Client: What is the target, and where does the nanobody sit on it?

Consultant: It is a glutaredoxin family protein from Chloroflexota. The site spans a helical stretch, neighbouring strands and loops. Every structure and binding verdict here comes from computation rather than experiment.

Client: The target sequence is: MEMLPITLYIRPECELCEEARDALRAALADSPLPRSIQEVDIEQDPILHRRLLTEIPAIEYRGALLAHATSRLRIQSFLADVERRV

The starting nanobody, my first baseline, is: QVQLVESGGGSVQAGGSLRLSCVASGDIFSIKAMGWFRQAPGKEREGVAALTRLFGDPYYADSVKGRFTVSLDNAKNTVYLQMNSLKPEDTALYYCAAGLRHPPNRLSPEEYDYWGQGTQVTVSA

I number each chain sequentially, without antibody numbering. In CDR1, the binder's S30 rests against target P5. Is S30R likely to strengthen binding?

Consultant: No, it probably weakens it. The variant has no reliable pose, perhaps because arginine is too bulky beside the proline.

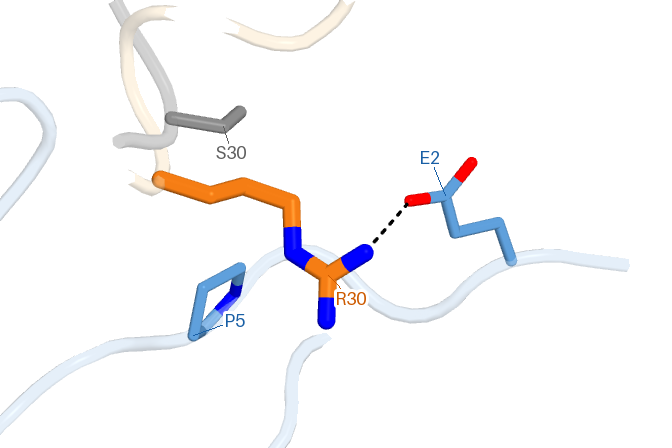
S30R near target E2 and P5, with the old side chain gray, the new one orange and target residues blue. Throughout, dashed lines are the polar contacts of just the one model drawn; some don't hold up in repeat predictions, and the text doesn't count them.

Client: Binder Y114, in CDR3, makes no lasting target contact. Judge the Y114D variant: does predicted binding drop?

Consultant: No, it holds steady. Aspartate finds no partner either, suggesting a peripheral position, though binder L54 now meets target Y9.

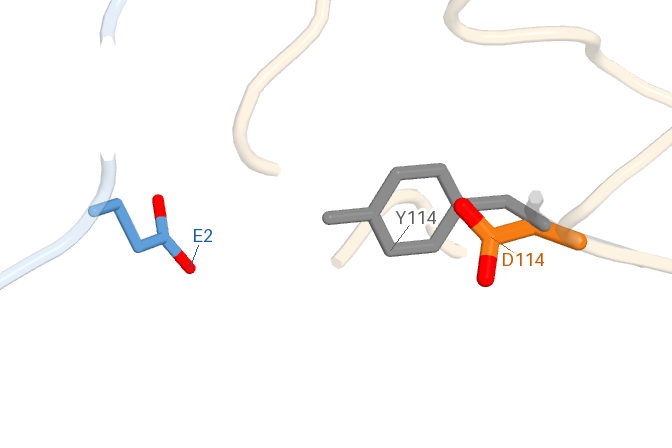
Y114D with target E2.

Client: Binder F55, in CDR2, lies against L48, R51 and L52 on the target's helix. Does F55K reduce predicted binding?

Consultant: Yes, sharply, and no dependable pose remains. Lysine likely suits neither the greasy leucines nor the positive arginine.

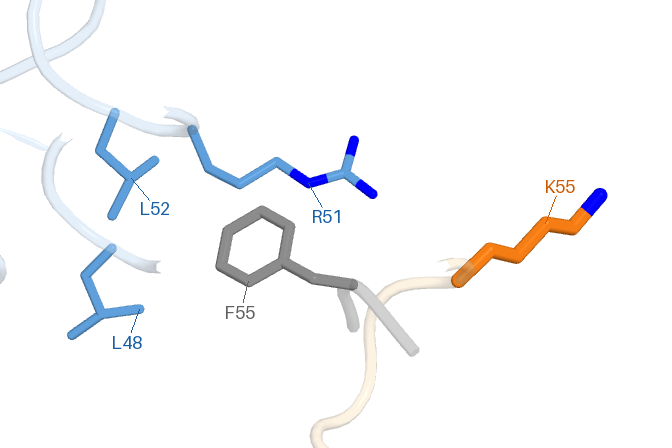
F55K laid onto the baseline pose, with target L48, R51 and L52.

Client: Binder H102, in CDR3, contacts target V40 and L48, with a hydrogen bond to D45 and a backbone one to Q38. Is the expected effect of H102L on affinity positive, negative, or null?

Consultant: Strongly negative, with the docking left uncertain. Leucine is hydrophobic, but this partly polar spot may need histidine's flat, hydrogen-bonding ring.

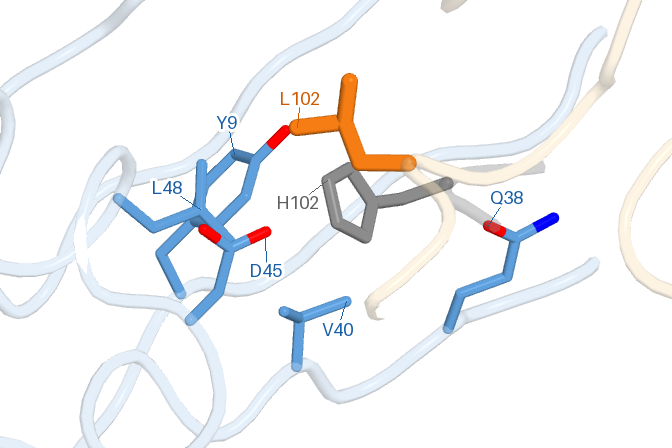
H102L with target Y9, Q38, V40, D45 and L48.

Client: Binder F29, in CDR1, leans on target R62. Is F29E likely to strengthen binding?

Consultant: No, probably neutral. Glutamate only grazes R62, forming no salt bridge, while binder L54 picks up target Y9. The ring seems dispensable.

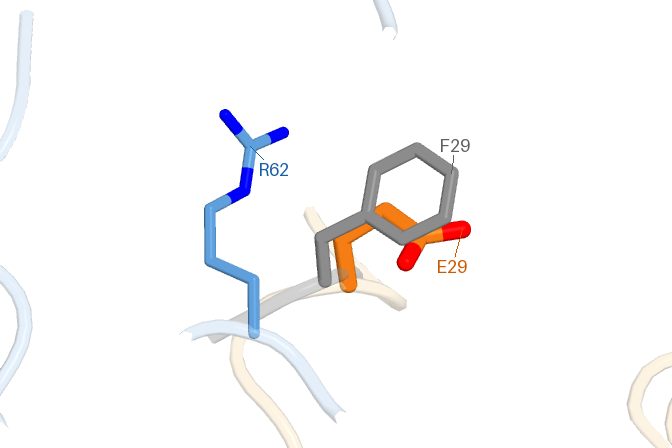
F29E with target R62.

Client: Binder L54, in CDR2, sits against target strand residues E60 and L65. Judge L54D: does predicted binding drop?

Consultant: Yes, steeply, and no convincing pose emerges. Aspartate presumably sacrifices hydrophobic contact while bringing negative charge next to E60.

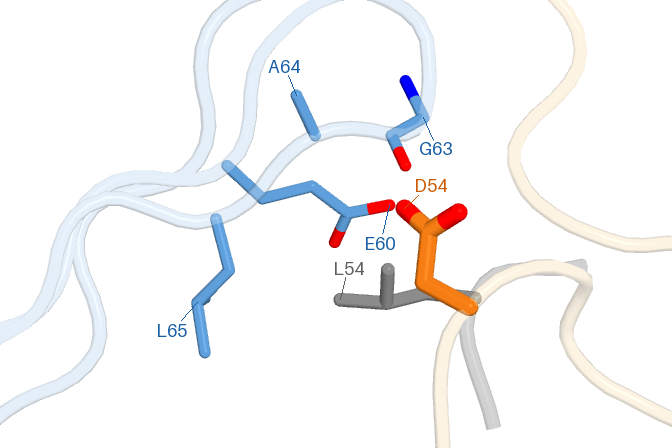
L54D laid onto the baseline pose, with target E60, G63, A64 and L65.

Client: Binder R106, in CDR3, forms a salt bridge with target D45. Does R106G reduce predicted binding?

Consultant: Yes, greatly, leaving the placement unresolved. Glycine cannot pair with D45 and may also loosen the loop.

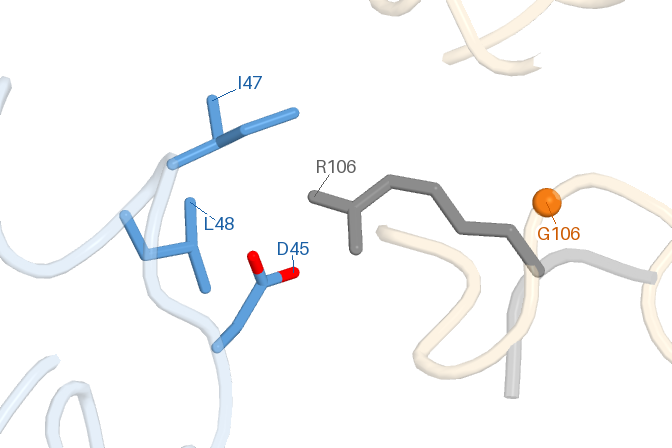
R106G with target D45, I47 and L48.

Client: Back to binder L54, against target E60 and L65. Is the expected effect of L54F positive, negative, or null?

Consultant: Negative, though less so than with aspartate. The pose is again unreliable, so hydrophobicity alone seems insufficient; the ring may fit poorly.

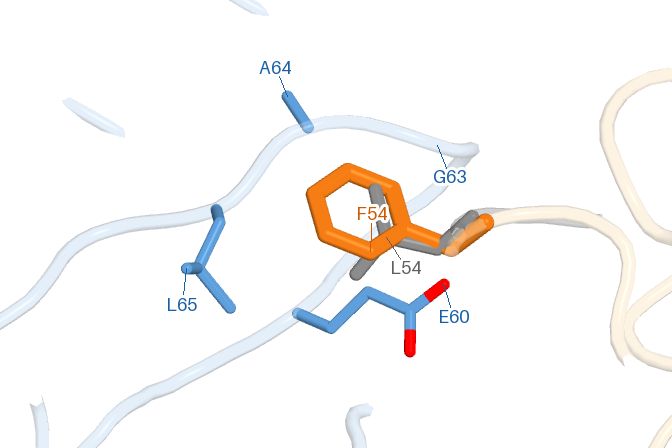
L54F with target E60, G63, A64 and L65.

Client: Binder R101, in CDR3, touches target Q38. Is R101W likely to strengthen binding?

Consultant: No, probably neutral. Tryptophan covers target P5 and S36 as well as Q38, but the broader contact brings no evident benefit.

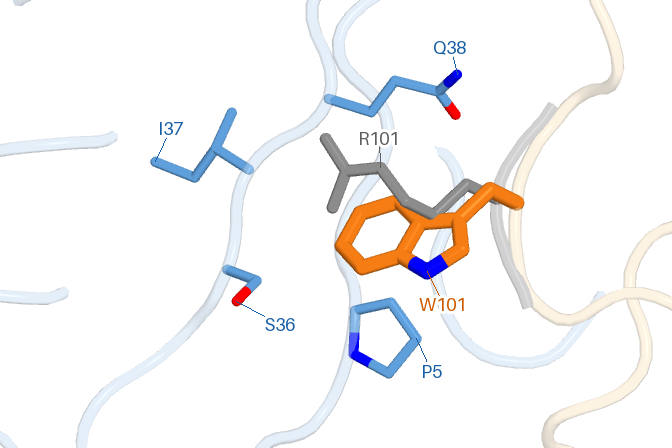
R101W with target P5, S36, I37 and Q38.

Client: Binder R53, in CDR2, has no stable target contact. Judge R53K: does predicted binding drop?

Consultant: No, it climbs, making this the baseline. Lysine has no steady partner either. Binder H102 trades its hydrogen bonds to target Q38 and D45 for one to Y9, binder R106 reaches target I47, and binder L54 leaves target L65. The effect looks indirect, and these shifts do not clearly explain it.

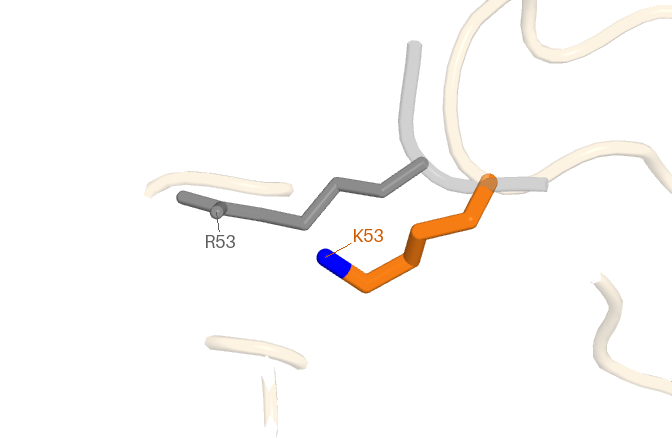
R53K, with no target residue close enough to draw.

Client: Binder F55 now rests on target R51 and L52. Does F55Y reduce predicted binding?

Consultant: Yes, severely, and no trustworthy pose is left. Even an added hydroxyl seems unwelcome, which, together with the lysine result, suggests a snug nonpolar seat.

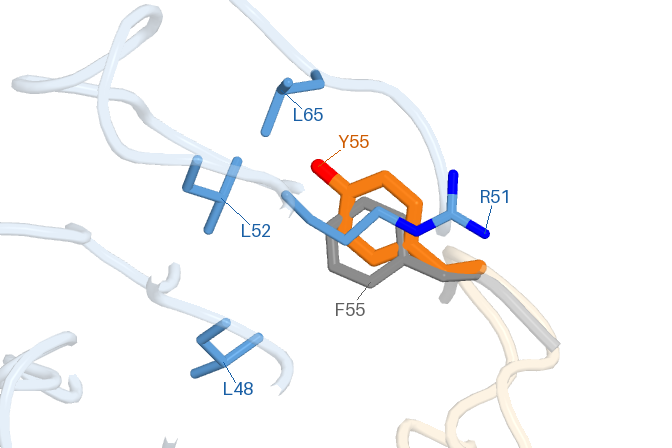
F55Y with target L48, R51, L52 and L65.

Client: Binder L54 currently touches target E60 and G63. Is the expected effect of L54M positive, negative, or null?

Consultant: Negative. Methionine extends to target A64 and L65, and binder H102 bonds to target D45 instead of Y9, but binder K32 loses its salt bridge to target E60. Leucine's compact, branched shape may fit better than any of these replacements.

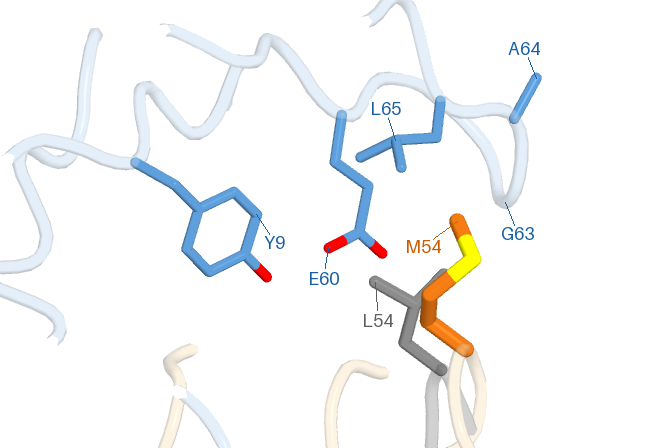
L54M with target Y9, E60, G63, A64 and L65.

Client: Binder K32, in CDR1, contacts and hydrogen-bonds to target T7, besides pairing with E60. Is K32H likely to strengthen binding?

Consultant: Yes, likely, so it joins R53K in the baseline. Histidine keeps only the packing on T7. Elsewhere, binder D27 pairs with target R62, binder F55 makes a backbone hydrogen bond to target R51, and binder L54 moves from target G63 to L65. Binder H102 and R106 let go of target Y9 and I47, respectively. The compact ring may let neighbouring residues settle better.

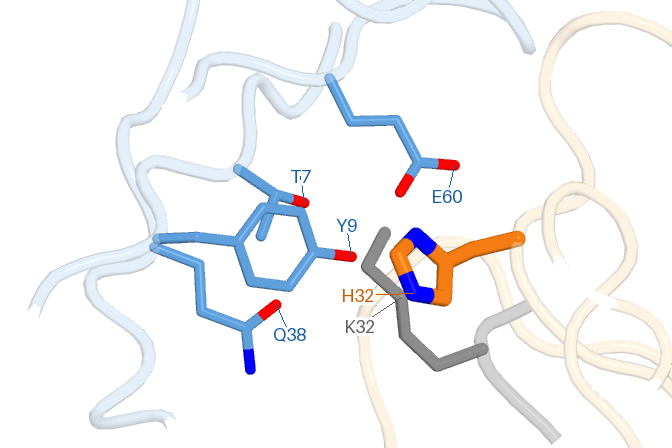
K32H with target T7, Y9, Q38 and E60.

Client: Binder D57, in CDR2, touches target I47 and forms salt bridges with R50 and R51. Judge D57Y: does predicted binding drop?

Consultant: Yes, heavily. Tyrosine keeps I47, but the salt bridges vanish and the pose shifts. Those arginines apparently want an acidic partner.

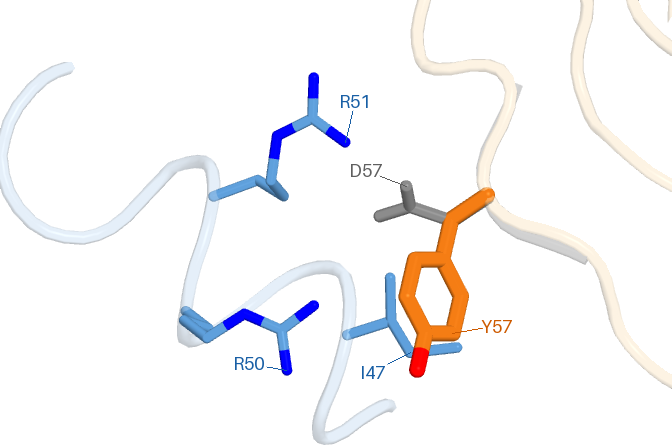
D57Y with target I47, R50 and R51.

Client: Binder L100, in CDR3, just brushes target E2 and P5. Does L100G reduce predicted binding?

Consultant: Yes, drastically, with no settled pose. Such light contacts hardly explain that; glycine may make the loop too flexible.

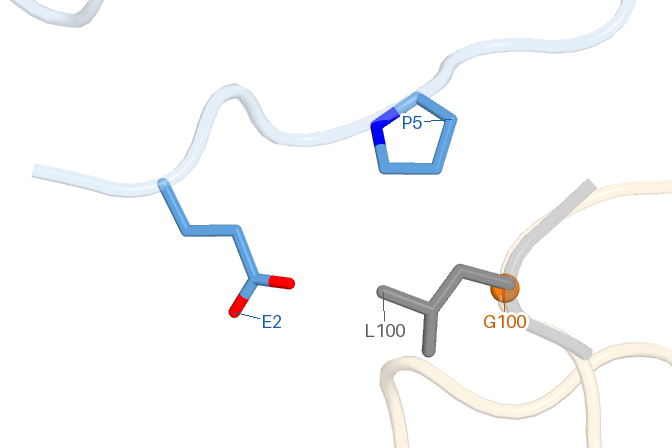
L100G laid onto the baseline pose, with target E2 and P5.

Client: Binder P58, in CDR2, only skims target I47. Is the expected effect of P58I positive, negative, or null?

Consultant: Strongly negative, and the docking becomes doubtful. Proline's rigid backbone may hold the loop carrying binder L54, F55 and D57 in shape.

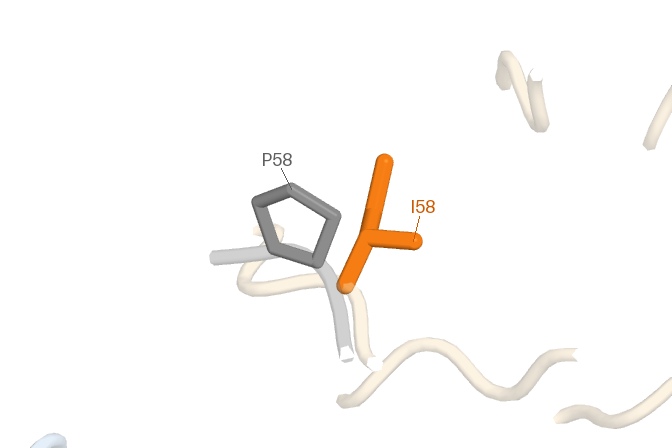
P58I, with no target residue close enough to draw.

Client: Binder H32 sits against target T7. Is H32A likely to strengthen binding?

Consultant: No, it probably weakens it greatly. Alanine makes no lasting contact, and binder F55 loses its backbone bond to target R51. Shortening lysine thus seems not to be the whole story: this position apparently needs to reach T7.

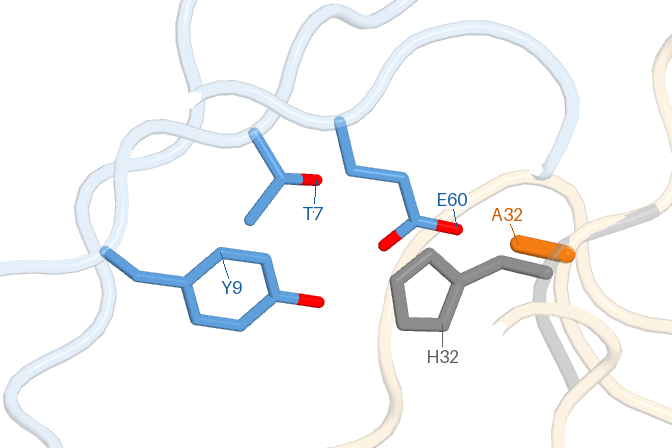
H32A with target T7, Y9 and E60.

Client: Return to binder P58, lightly touching target I47. Judge P58Q: does predicted binding drop?

Consultant: Yes, a great deal. Glutamine finds no stable partner, and binder H32, F55 and D57 lose target T7, L48 and R50, respectively. With polar and nonpolar replacements both costly, a structural role for proline looks plausible.

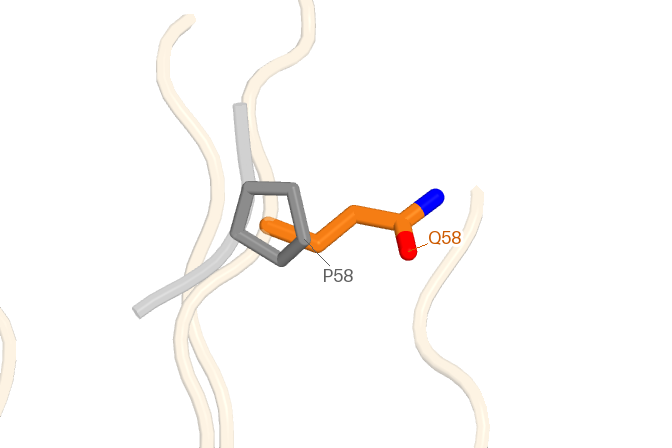
P58Q, with no target residue close enough to draw.

Client: Take binder L100 again, in faint contact with target E2 and P5. Does L100K reduce predicted binding?

Consultant: No, it increases it, and the substitution enters the baseline. Lysine forms a salt bridge with E2, probably adding attraction while avoiding glycine's floppiness.

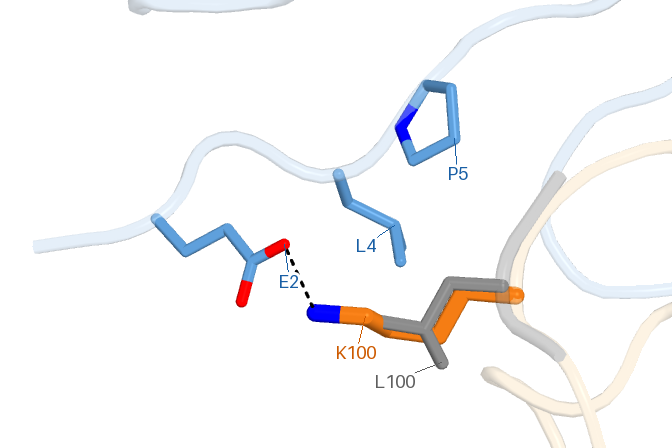
L100K with target E2, L4 and P5.

Client: Which design is best overall?

Consultant: The one combining K32H, R53K and L100K. It is predicted to bind far better than the start, although confidence in its interface is only moderate.

Its sequence is: QVQLVESGGGSVQAGGSLRLSCVASGDIFSIHAMGWFRQAPGKEREGVAALTKLFGDPYYADSVKGRFTVSLDNAKNTVYLQMNSLKPEDTALYYCAAGKRHPPNRLSPEEYDYWGQGTQVTVSA

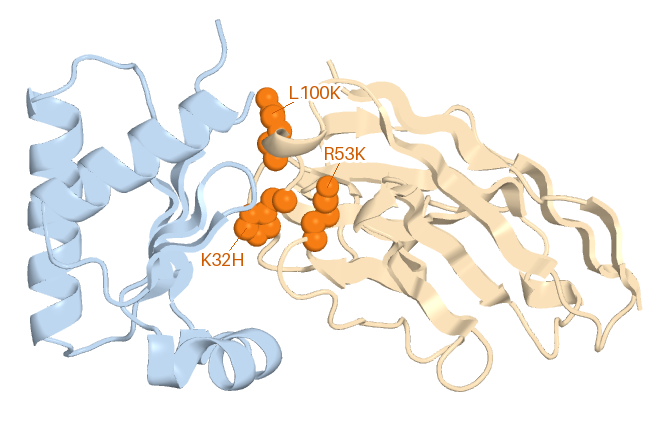
The final complex, with the target pale blue, the binder pale orange and side chains that differ from the start as orange spheres.

Client: What does this target want from a binder?

Consultant: The predictions favor closely fitted side chains flanked by complementary charges. On the binder, that means F55 against target L48, R51 and L52; L54 against target E60 and L65; histidine at 32 on target T7; and histidine at 102 among target Q38, V40 and L48. The charges are an acid at binder 57 for target R51, arginine at 106 for target D45, and lysine at 100 for target E2.

They also favor binder P58 and K53, apparently for indirect reasons, while binder positions 29, 101 and 114 tolerate the substitutions tried. They argue against arginine at 30, alanine at 32, leucine at 102, glycine at 100 or 106, losing the acid at 57, and replacing L54 or F55, even with close chemical relatives.